Fitting a nanobody to a helical site on a tail assembly chaperone

A protein surface that mixes methionine and aromatic side chains with glutamine, glutamate and exposed backbone poses a double problem. A binder has to cover the nonpolar groups closely while leaving the polar ones with hydrogen-bonding partners. The tail assembly chaperone from Brachybacterium presented such a surface, formed mostly by helices, to a series of nanobody (VHH) designs. All structures and binding effects described here were predicted by computation, and none was measured in a laboratory.

Target sequence: MSQTTAEKAKAAGAKTPGDKKKATSAKVKALQAEAAKGDIVVELRGETFTVHVEAYQQKVSEDYEFMEYSMKGILPLMLDVLLDSADREKLKNLARDEETGLVSPEKMGDLFAELMEAGGQGN

Starting nanobody sequence: QLQLVESGGGLVQAGGSMRLSCAASRNVVLSYMGWHRQAPGKQRELVAKIELALPDYADSVKGRFTISRDNTKNTVYLQMNSLKVEDTAVYYCAAKLIMMEDFYWGQGTQVTVSS

A model of the two together, with the target as the first chain:
């Protein structure tokens, strides 16, 4: 994951960070205020995602097999804990090729990295 | 930006104990939280880390230092016992986001062990 978020966004056809950049939007702040404790709300490519950070960290600490999945980067199993099904569908749709309908595993990995990096931004 | 907030440093006599704390400014998914230190004129070195749920220690601190992590709030602690003058250094908190290789670093906290 050596590319910057700006470079990945540009490669995926999304607006670059230089366009209309951002402090955390009012929508994200409102959703964050309503989110469960231990969750964070992030925005990626105009979509919002609620990431279950505390649940993920707890699962890693209590389940050795899940820790192995996390160490190996087994994304589908990690996402089952990190995102609700609706947000998993949003992420897959961002990776979906409009002509073929196929969801690229490489794009899913890139978007996941961008999602995690977006969670590290802001206040 | 993700910030790491360190606390707990200061002056202590040899043989004493001290506890360092570091909290991430946001509750994000971190694969690594740990402590590195740098004494004057020396390179920064790993002291202790938790990578996912697995702790690891530099040989020079094994048996004297204990790292622990509060999994609910991205906070890591370093309990330092039987301190020696050679433990004198600036101690830096370090963290990585899941699946990322780059470190985020704290500002550092001075630990001074007097004889």
């Amino acid at each position: 994951m050596s590319q910057t978020t700006a470079e990945k966004a540009k490669a995926a056809g999304a607006k670059t960070p230089g366009d209309k950049k951002k402090a955390t939007s009012a929508k994200v702040k409102a959703l964050q205020a309503e989110a469960a404790k231990g969750d964070i709300v992030v925005e990626l490519r105009g979509e919002t995602f609620t990431v279950h950070v505390e649940a993920y960290q707890q699962k890693v600490s209590e389940d050795y097999e899940f820790m192995e999945y996390s160490m190996k980067g087994i994304l589908p199993l990690m996402l089952d804990v990190l995102l609700d099904s609706a947000d998993r569908e949003k992420l897959k749709n961002l990776a979906r090729d409009e002509e073929t309908g196929l969801v690229s595993p490489e794009k899913m990995g890139d978007l996941f990295a961008e999602l995690m990096e977006a969670g590290g931004q802001g206040n | 930006q993700l910030q790491l907030v360190e606390s707990g440093g200061g002056l202590v006599q040899a043989g004493g104990s001290m506890r360092l704390s570091c909290a991430a400014s946001r509750n994000v998914v971190l694969s690594y939280m740990g402590w590195h230190r740098q004494a004057p004129g020396k390179q920064r070195e790993l002291v202790a880390k938790i990578e996912l749920a697995l702790p690891d220690y530099a040989d020079s601190v094994k048996g004297r230092f204990t790292i622990s992590r509060d999994n609910t709030k991205n906070t890591v602690y370093l309990q330092m016992n039987s301190l020696k003058v050679e433990d004198t250094a600036v101690y830096y908190c370090a963290a990585k986001l899941i699946m990322m290789e780059d470190f985020y670093w704290g500002q550092g906290t001075q630990v001074t062990v007097s004889s």

Residues are numbered sequentially along each chain, without an antibody numbering scheme. At the start, the nanobody's first binding loop, CDR1, lay against target Val53, Gln57 and the C-terminal tail. CDR2 covered target Val60, Met67 and Met71, while CDR3 reached target Phe112 and Met116. Each design was made from the running best, initially this sequence, and compared with it. Mutations were carried forward only when predicted affinity rose.

R26K, in CDR1, lowered predicted affinity. Binder Arg26 had hydrogen-bonded to the backbone of target Gly119 and Gln121. Lysine keeps the charge but lacks the branched guanidinium group, which may have mattered in this background, although the design had no reliable bound structure.

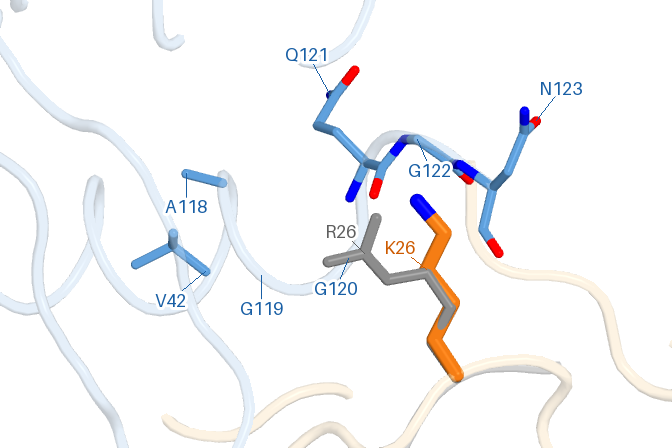
R26K laid onto the earlier pose near target Gly119 and Gln121, with the old side chain gray, the new one orange and target residues blue. Each close-up shows one of several predicted models, with close polar atoms joined by dashes; the text follows the consensus of the predictions, so the two can differ.

R26L with V29W had a negative predicted effect. Leucine cannot make arginine's side-chain hydrogen bonds, and tryptophan is much bulkier than binder Val29, which had nestled against target Tyr56, Val53 and Met116. The binding geometry was uncertain, and either mutation could have been responsible.

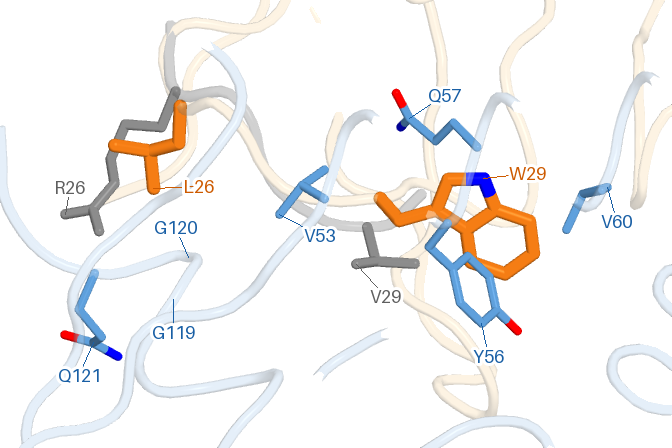
V29W and R26L laid onto the earlier pose near target Val53, Tyr56 and Gly119.

Predicted affinity fell with N27Q, L97T and M100Y. Binder Asn27 had touched target Val53, Leu97 had grazed target Met116 and Glu117, and Met100 had rested on target Ala113 and Glu117. No dependable structure showed what became of these contacts.

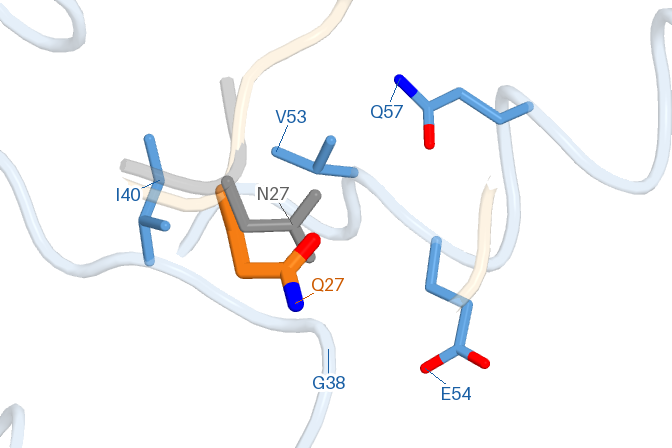
N27Q laid onto the earlier pose near target Ile40 and Val53.

L97T alone, in CDR3, reduced predicted affinity and left the placement unresolved. The marginal contacts of binder Leu97 explained little, though a polar, beta-branched threonine might have altered the loop's shape.

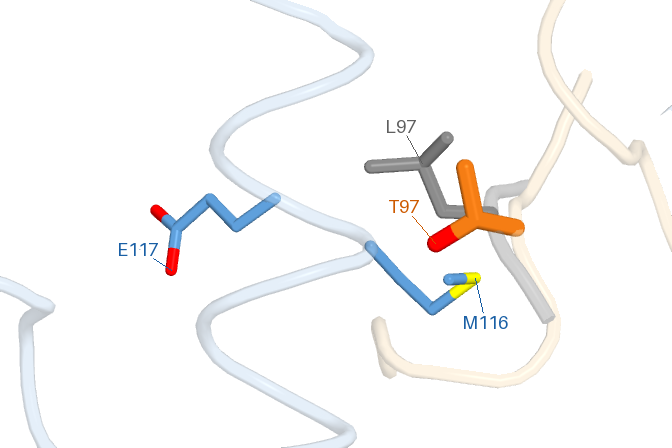
L97T laid onto the earlier pose beside target Met116 and Glu117.

For R26Y with V29L, the predicted effect was negative. The pair removed the arginine at the target's tail and lengthened the side chain facing target Tyr56. Lost hydrogen bonds and crowding were both plausible, but the model was too uncertain to show either.

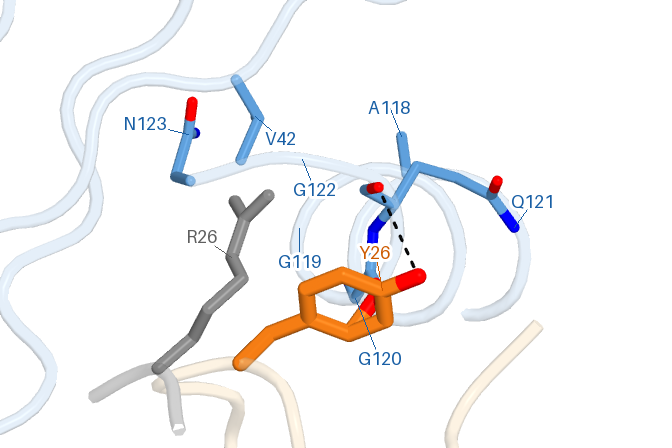
R26Y near target Gly119, Gln121 and Asn123.

L30T, in CDR1, made predicted affinity fall. Binder Leu30 had only brushed target Gln57, and the variant could not be placed reliably, so the contacts offered no explanation.

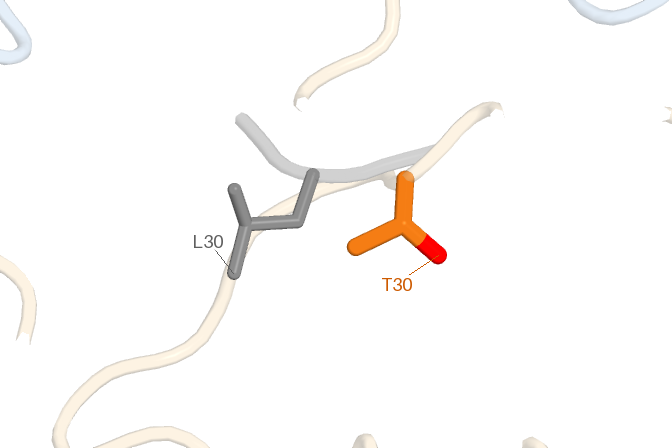
L30T, with no target residue close enough to be drawn.

Combining R26L and V29Y lowered predicted affinity. Again no clear binding mode emerged. Tyrosine may have been too large for the space beside target Val53, Tyr56 and Met116, but its effect could not be separated from the loss of binder Arg26.

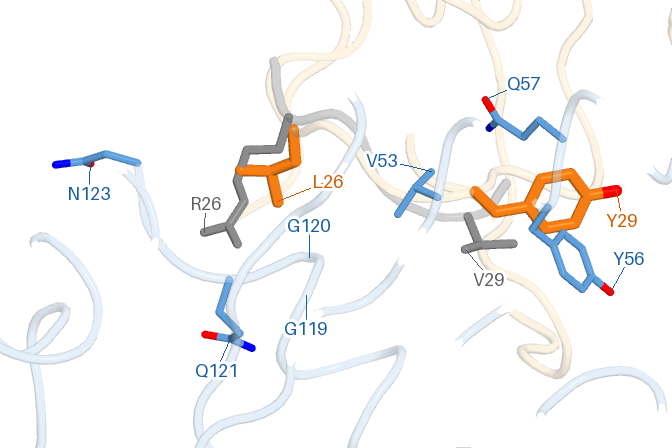
V29Y and R26L laid onto the earlier pose near target Val53, Tyr56 and Gly119.

I98L, in CDR3, raised predicted affinity, and this design became the running best. Binder Ile98 had contacted target Phe112 and Met116. Leucine kept both and also reached target Tyr56 and Met78, while binder Val29 lost contact with target Met116 and binder Met99 with target Met78. Leucine and isoleucine are isomers, so the gain probably came from shape: branching farther from the backbone seemed to suit this aromatic and methionine-lined pocket.

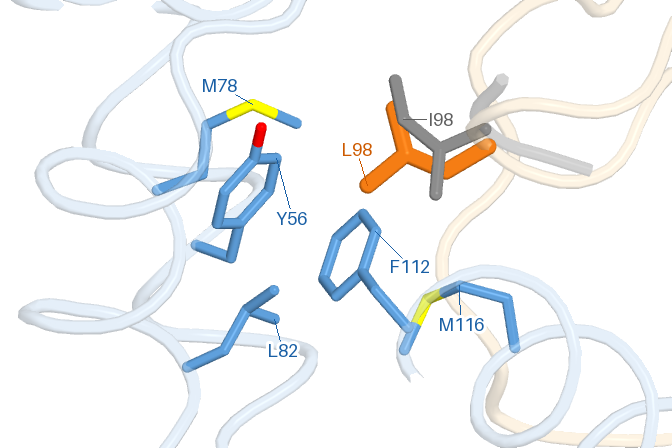
I98L among target Tyr56, Met78, Phe112 and Met116.

With V28L, in CDR1, predicted affinity fell sharply. Binder Val28 had sat against target Gly119, whereas leucine only skimmed target Ile40, Val53 and Gln57. Glycine lets a partner approach the backbone closely, and the longer side chain may not have fitted there.

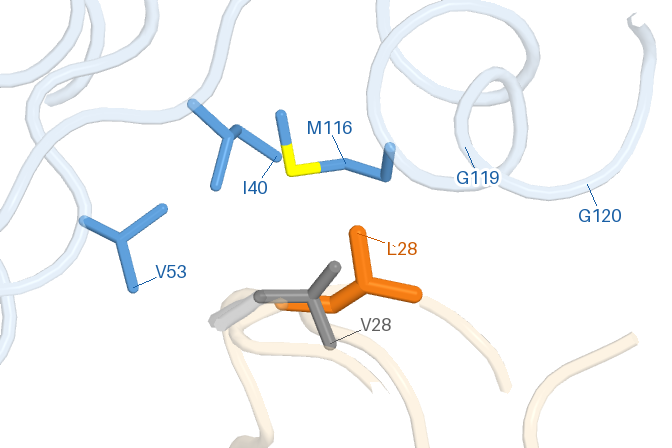
V28L near target Ile40, Val53 and Gly119.

D102S, in CDR3, had a strongly negative predicted effect. Neither side chain made lasting contact with the target, yet the hydrogen bond from binder framework Asn74 to target Gln57 disappeared. An indirect effect on loop shape or orientation was possible, but the local contacts gave no reason.

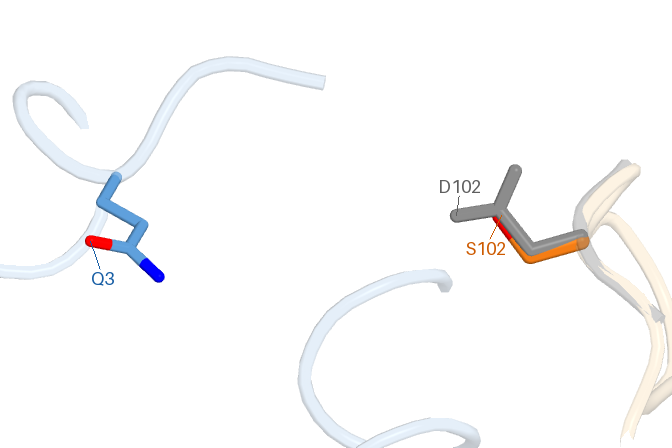
D102S with target Gln3.

Predicted affinity rose with V28A, L52F and L54V, and all three entered the running best. Binder Ala28 touched the target only lightly. In CDR2, Phe52 lay against target Ser70 and Met71 without leucine's contacts to target Val60 and Met67, while binder Val54 stayed on target Met67. Binder Val29 regained target Met116, binder Ala53 reached target Ser61, and framework Arg69 hydrogen-bonded to target Gln57. Aromatic rings often pair well with methionine, but no single mutation could be credited.

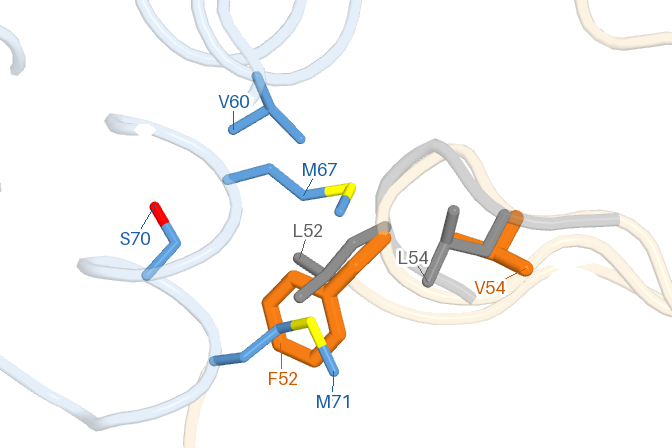
L52F and L54V near target Val60, Met67, Ser70 and Met71.

R26Y with N27W brought a large fall in predicted affinity. Binder Trp27 spread from target Val53 onto Gly38 and Ile40, but binder Tyr26 lacked arginine's hydrogen bond to target Gly119. Binder Gln1, Leu2 and Leu97 also lost contacts with the target's tail. These losses may have outweighed the added packing, which included binder Met99 against target Gly73 and Met78.

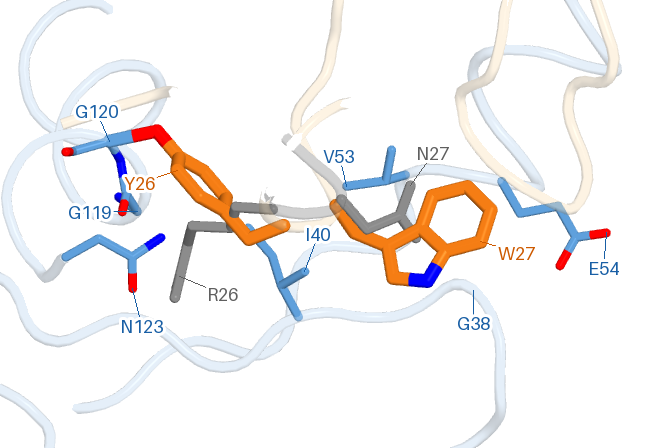
R26Y and N27W near target Ile40, Val53 and Gly119.

The predicted effect of A28N, L97I and L98W was strongly negative, and the complex was poorly defined. Tryptophan may have overfilled the pocket that binder Leu98 occupied between target Tyr56 and Phe112. The polar asparagine near target Gly119, or the altered branching against target Gly120, could also have contributed.

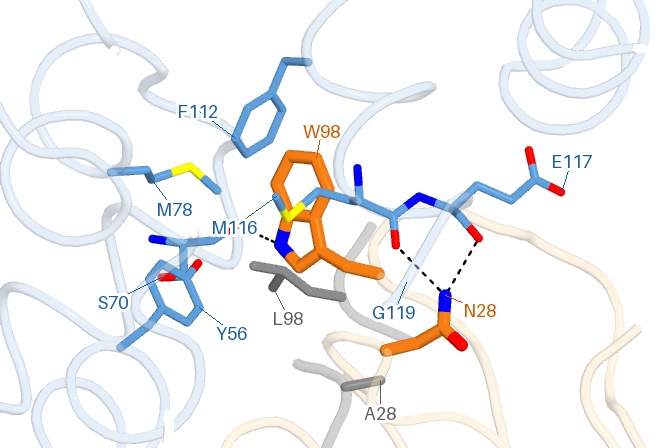
L98W and A28N near target Tyr56, Phe112, Met116 and Gly119.

A53G with M100R decreased predicted affinity. Binder Arg100 formed a salt bridge with target Glu117 in place of methionine's packing on that residue and target Ala113. Binder Gly53 gave up most of alanine's contact with target Val60 and Ser61, and framework Arg69 and Asn74 lost their hydrogen bonds to target Gln57. The new charge pair apparently did not repay these losses.

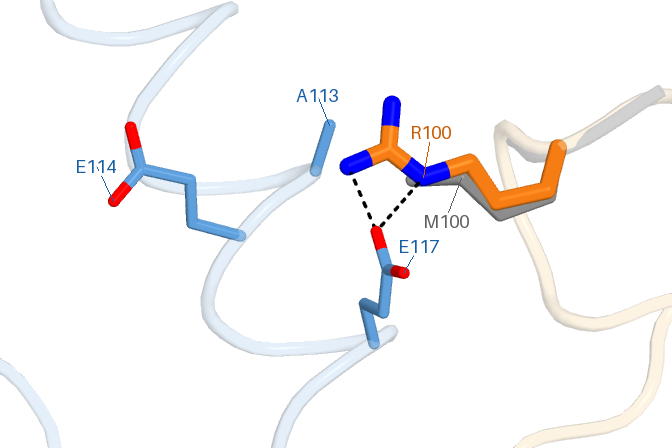
M100R beside target Ala113, Glu114 and Glu117.

With R26N and L30N, predicted affinity fell steeply. Short amides replaced the arginine bonded to target Gly119 and the leucine at the edge of target Gln57. Without a trustworthy bound structure, the cause remained open.

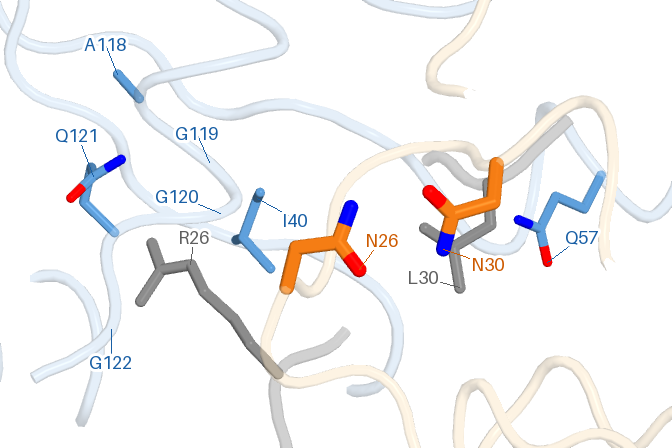
R26N and L30N near target Gln57, Gly119 and Gly120.

V29Y with L30F had a large negative predicted effect. Neighboring aromatic rings may have crowded CDR1 where valine had fitted against target Val53, Tyr56 and Met116, although the design's position on the target was uncertain.

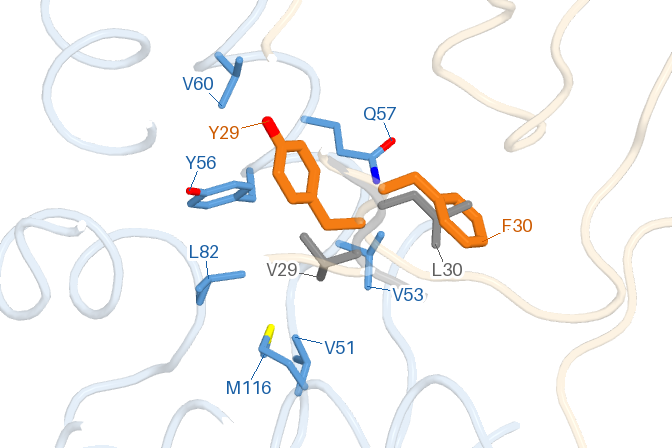
V29Y and L30F laid onto the earlier pose near target Val53, Tyr56 and Gln57.

R26K with V54L raised predicted affinity and became the running best. Binder Lys26 lost arginine's hydrogen bond to target Gly119 and only grazed the tail. The restored binder Leu54 contacted target Met67, as valine had, and binder Asn27 gained contact with target Ile40. R26K alone had been unfavorable in the starting sequence, so either V54L compensated or the intervening mutations changed what position 26 could tolerate.

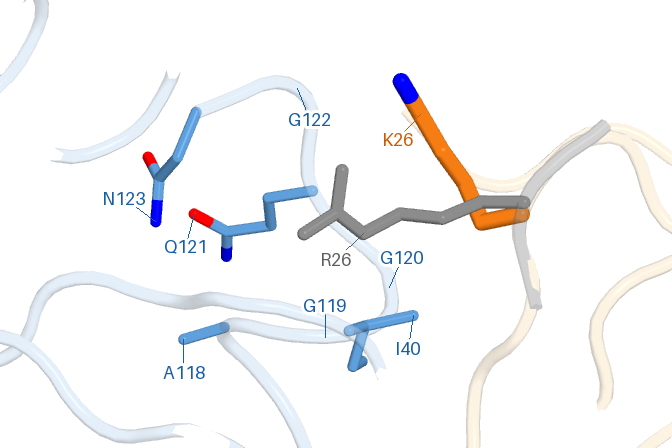
R26K near target Ile40, Gly119, Gly120 and Gln121.

This design was the best overall, differing from the start by R26K, V28A, L52F and I98L. Its predicted affinity was far higher than that of the starting nanobody, and its interface was modelled with moderate confidence.

Final nanobody sequence: QLQLVESGGGLVQAGGSMRLSCAASKNAVLSYMGWHRQAPGKQRELVAKIEFALPDYADSVKGRFTISRDNTKNTVYLQMNSLKVEDTAVYYCAAKLLMMEDFYWGQGTQVTVSS

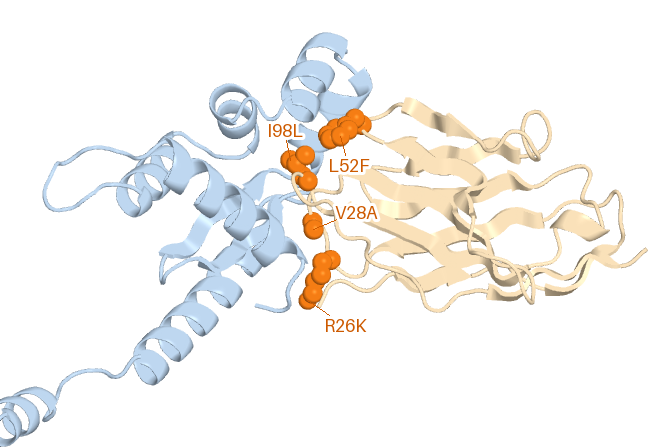
The final complex, with the target pale blue, the binder pale orange and side chains that differ from the start as orange spheres.

The predictions favored closely fitted nonpolar side chains at the center of the site. The clearest case was binder Leu98 against target Tyr56, Met78, Phe112 and Met116, flanked by binder Val29, Met99 and Met100. Binder Phe52, Ala53 and Leu54 covered a second patch around target Val60, Met67 and Met71, though their separate contributions were untested. The polar groups found partners too, with framework Arg69, Asn71 and Asn74 hydrogen-bonding to target Gln57, and the backbone of binder Leu2 to target Gly120.

Elsewhere in the binder, the predictions favored a small residue at 28, a long basic one at 26, and retention of Leu30, Leu97 and Asp102 despite their sparse or absent contacts. They disfavored leucine at 28 and, on the evidence of combined mutations only, larger side chains at 29, tryptophan at 98, and designs that gained a salt bridge or extra packing while giving up hydrogen bonds and contacts elsewhere.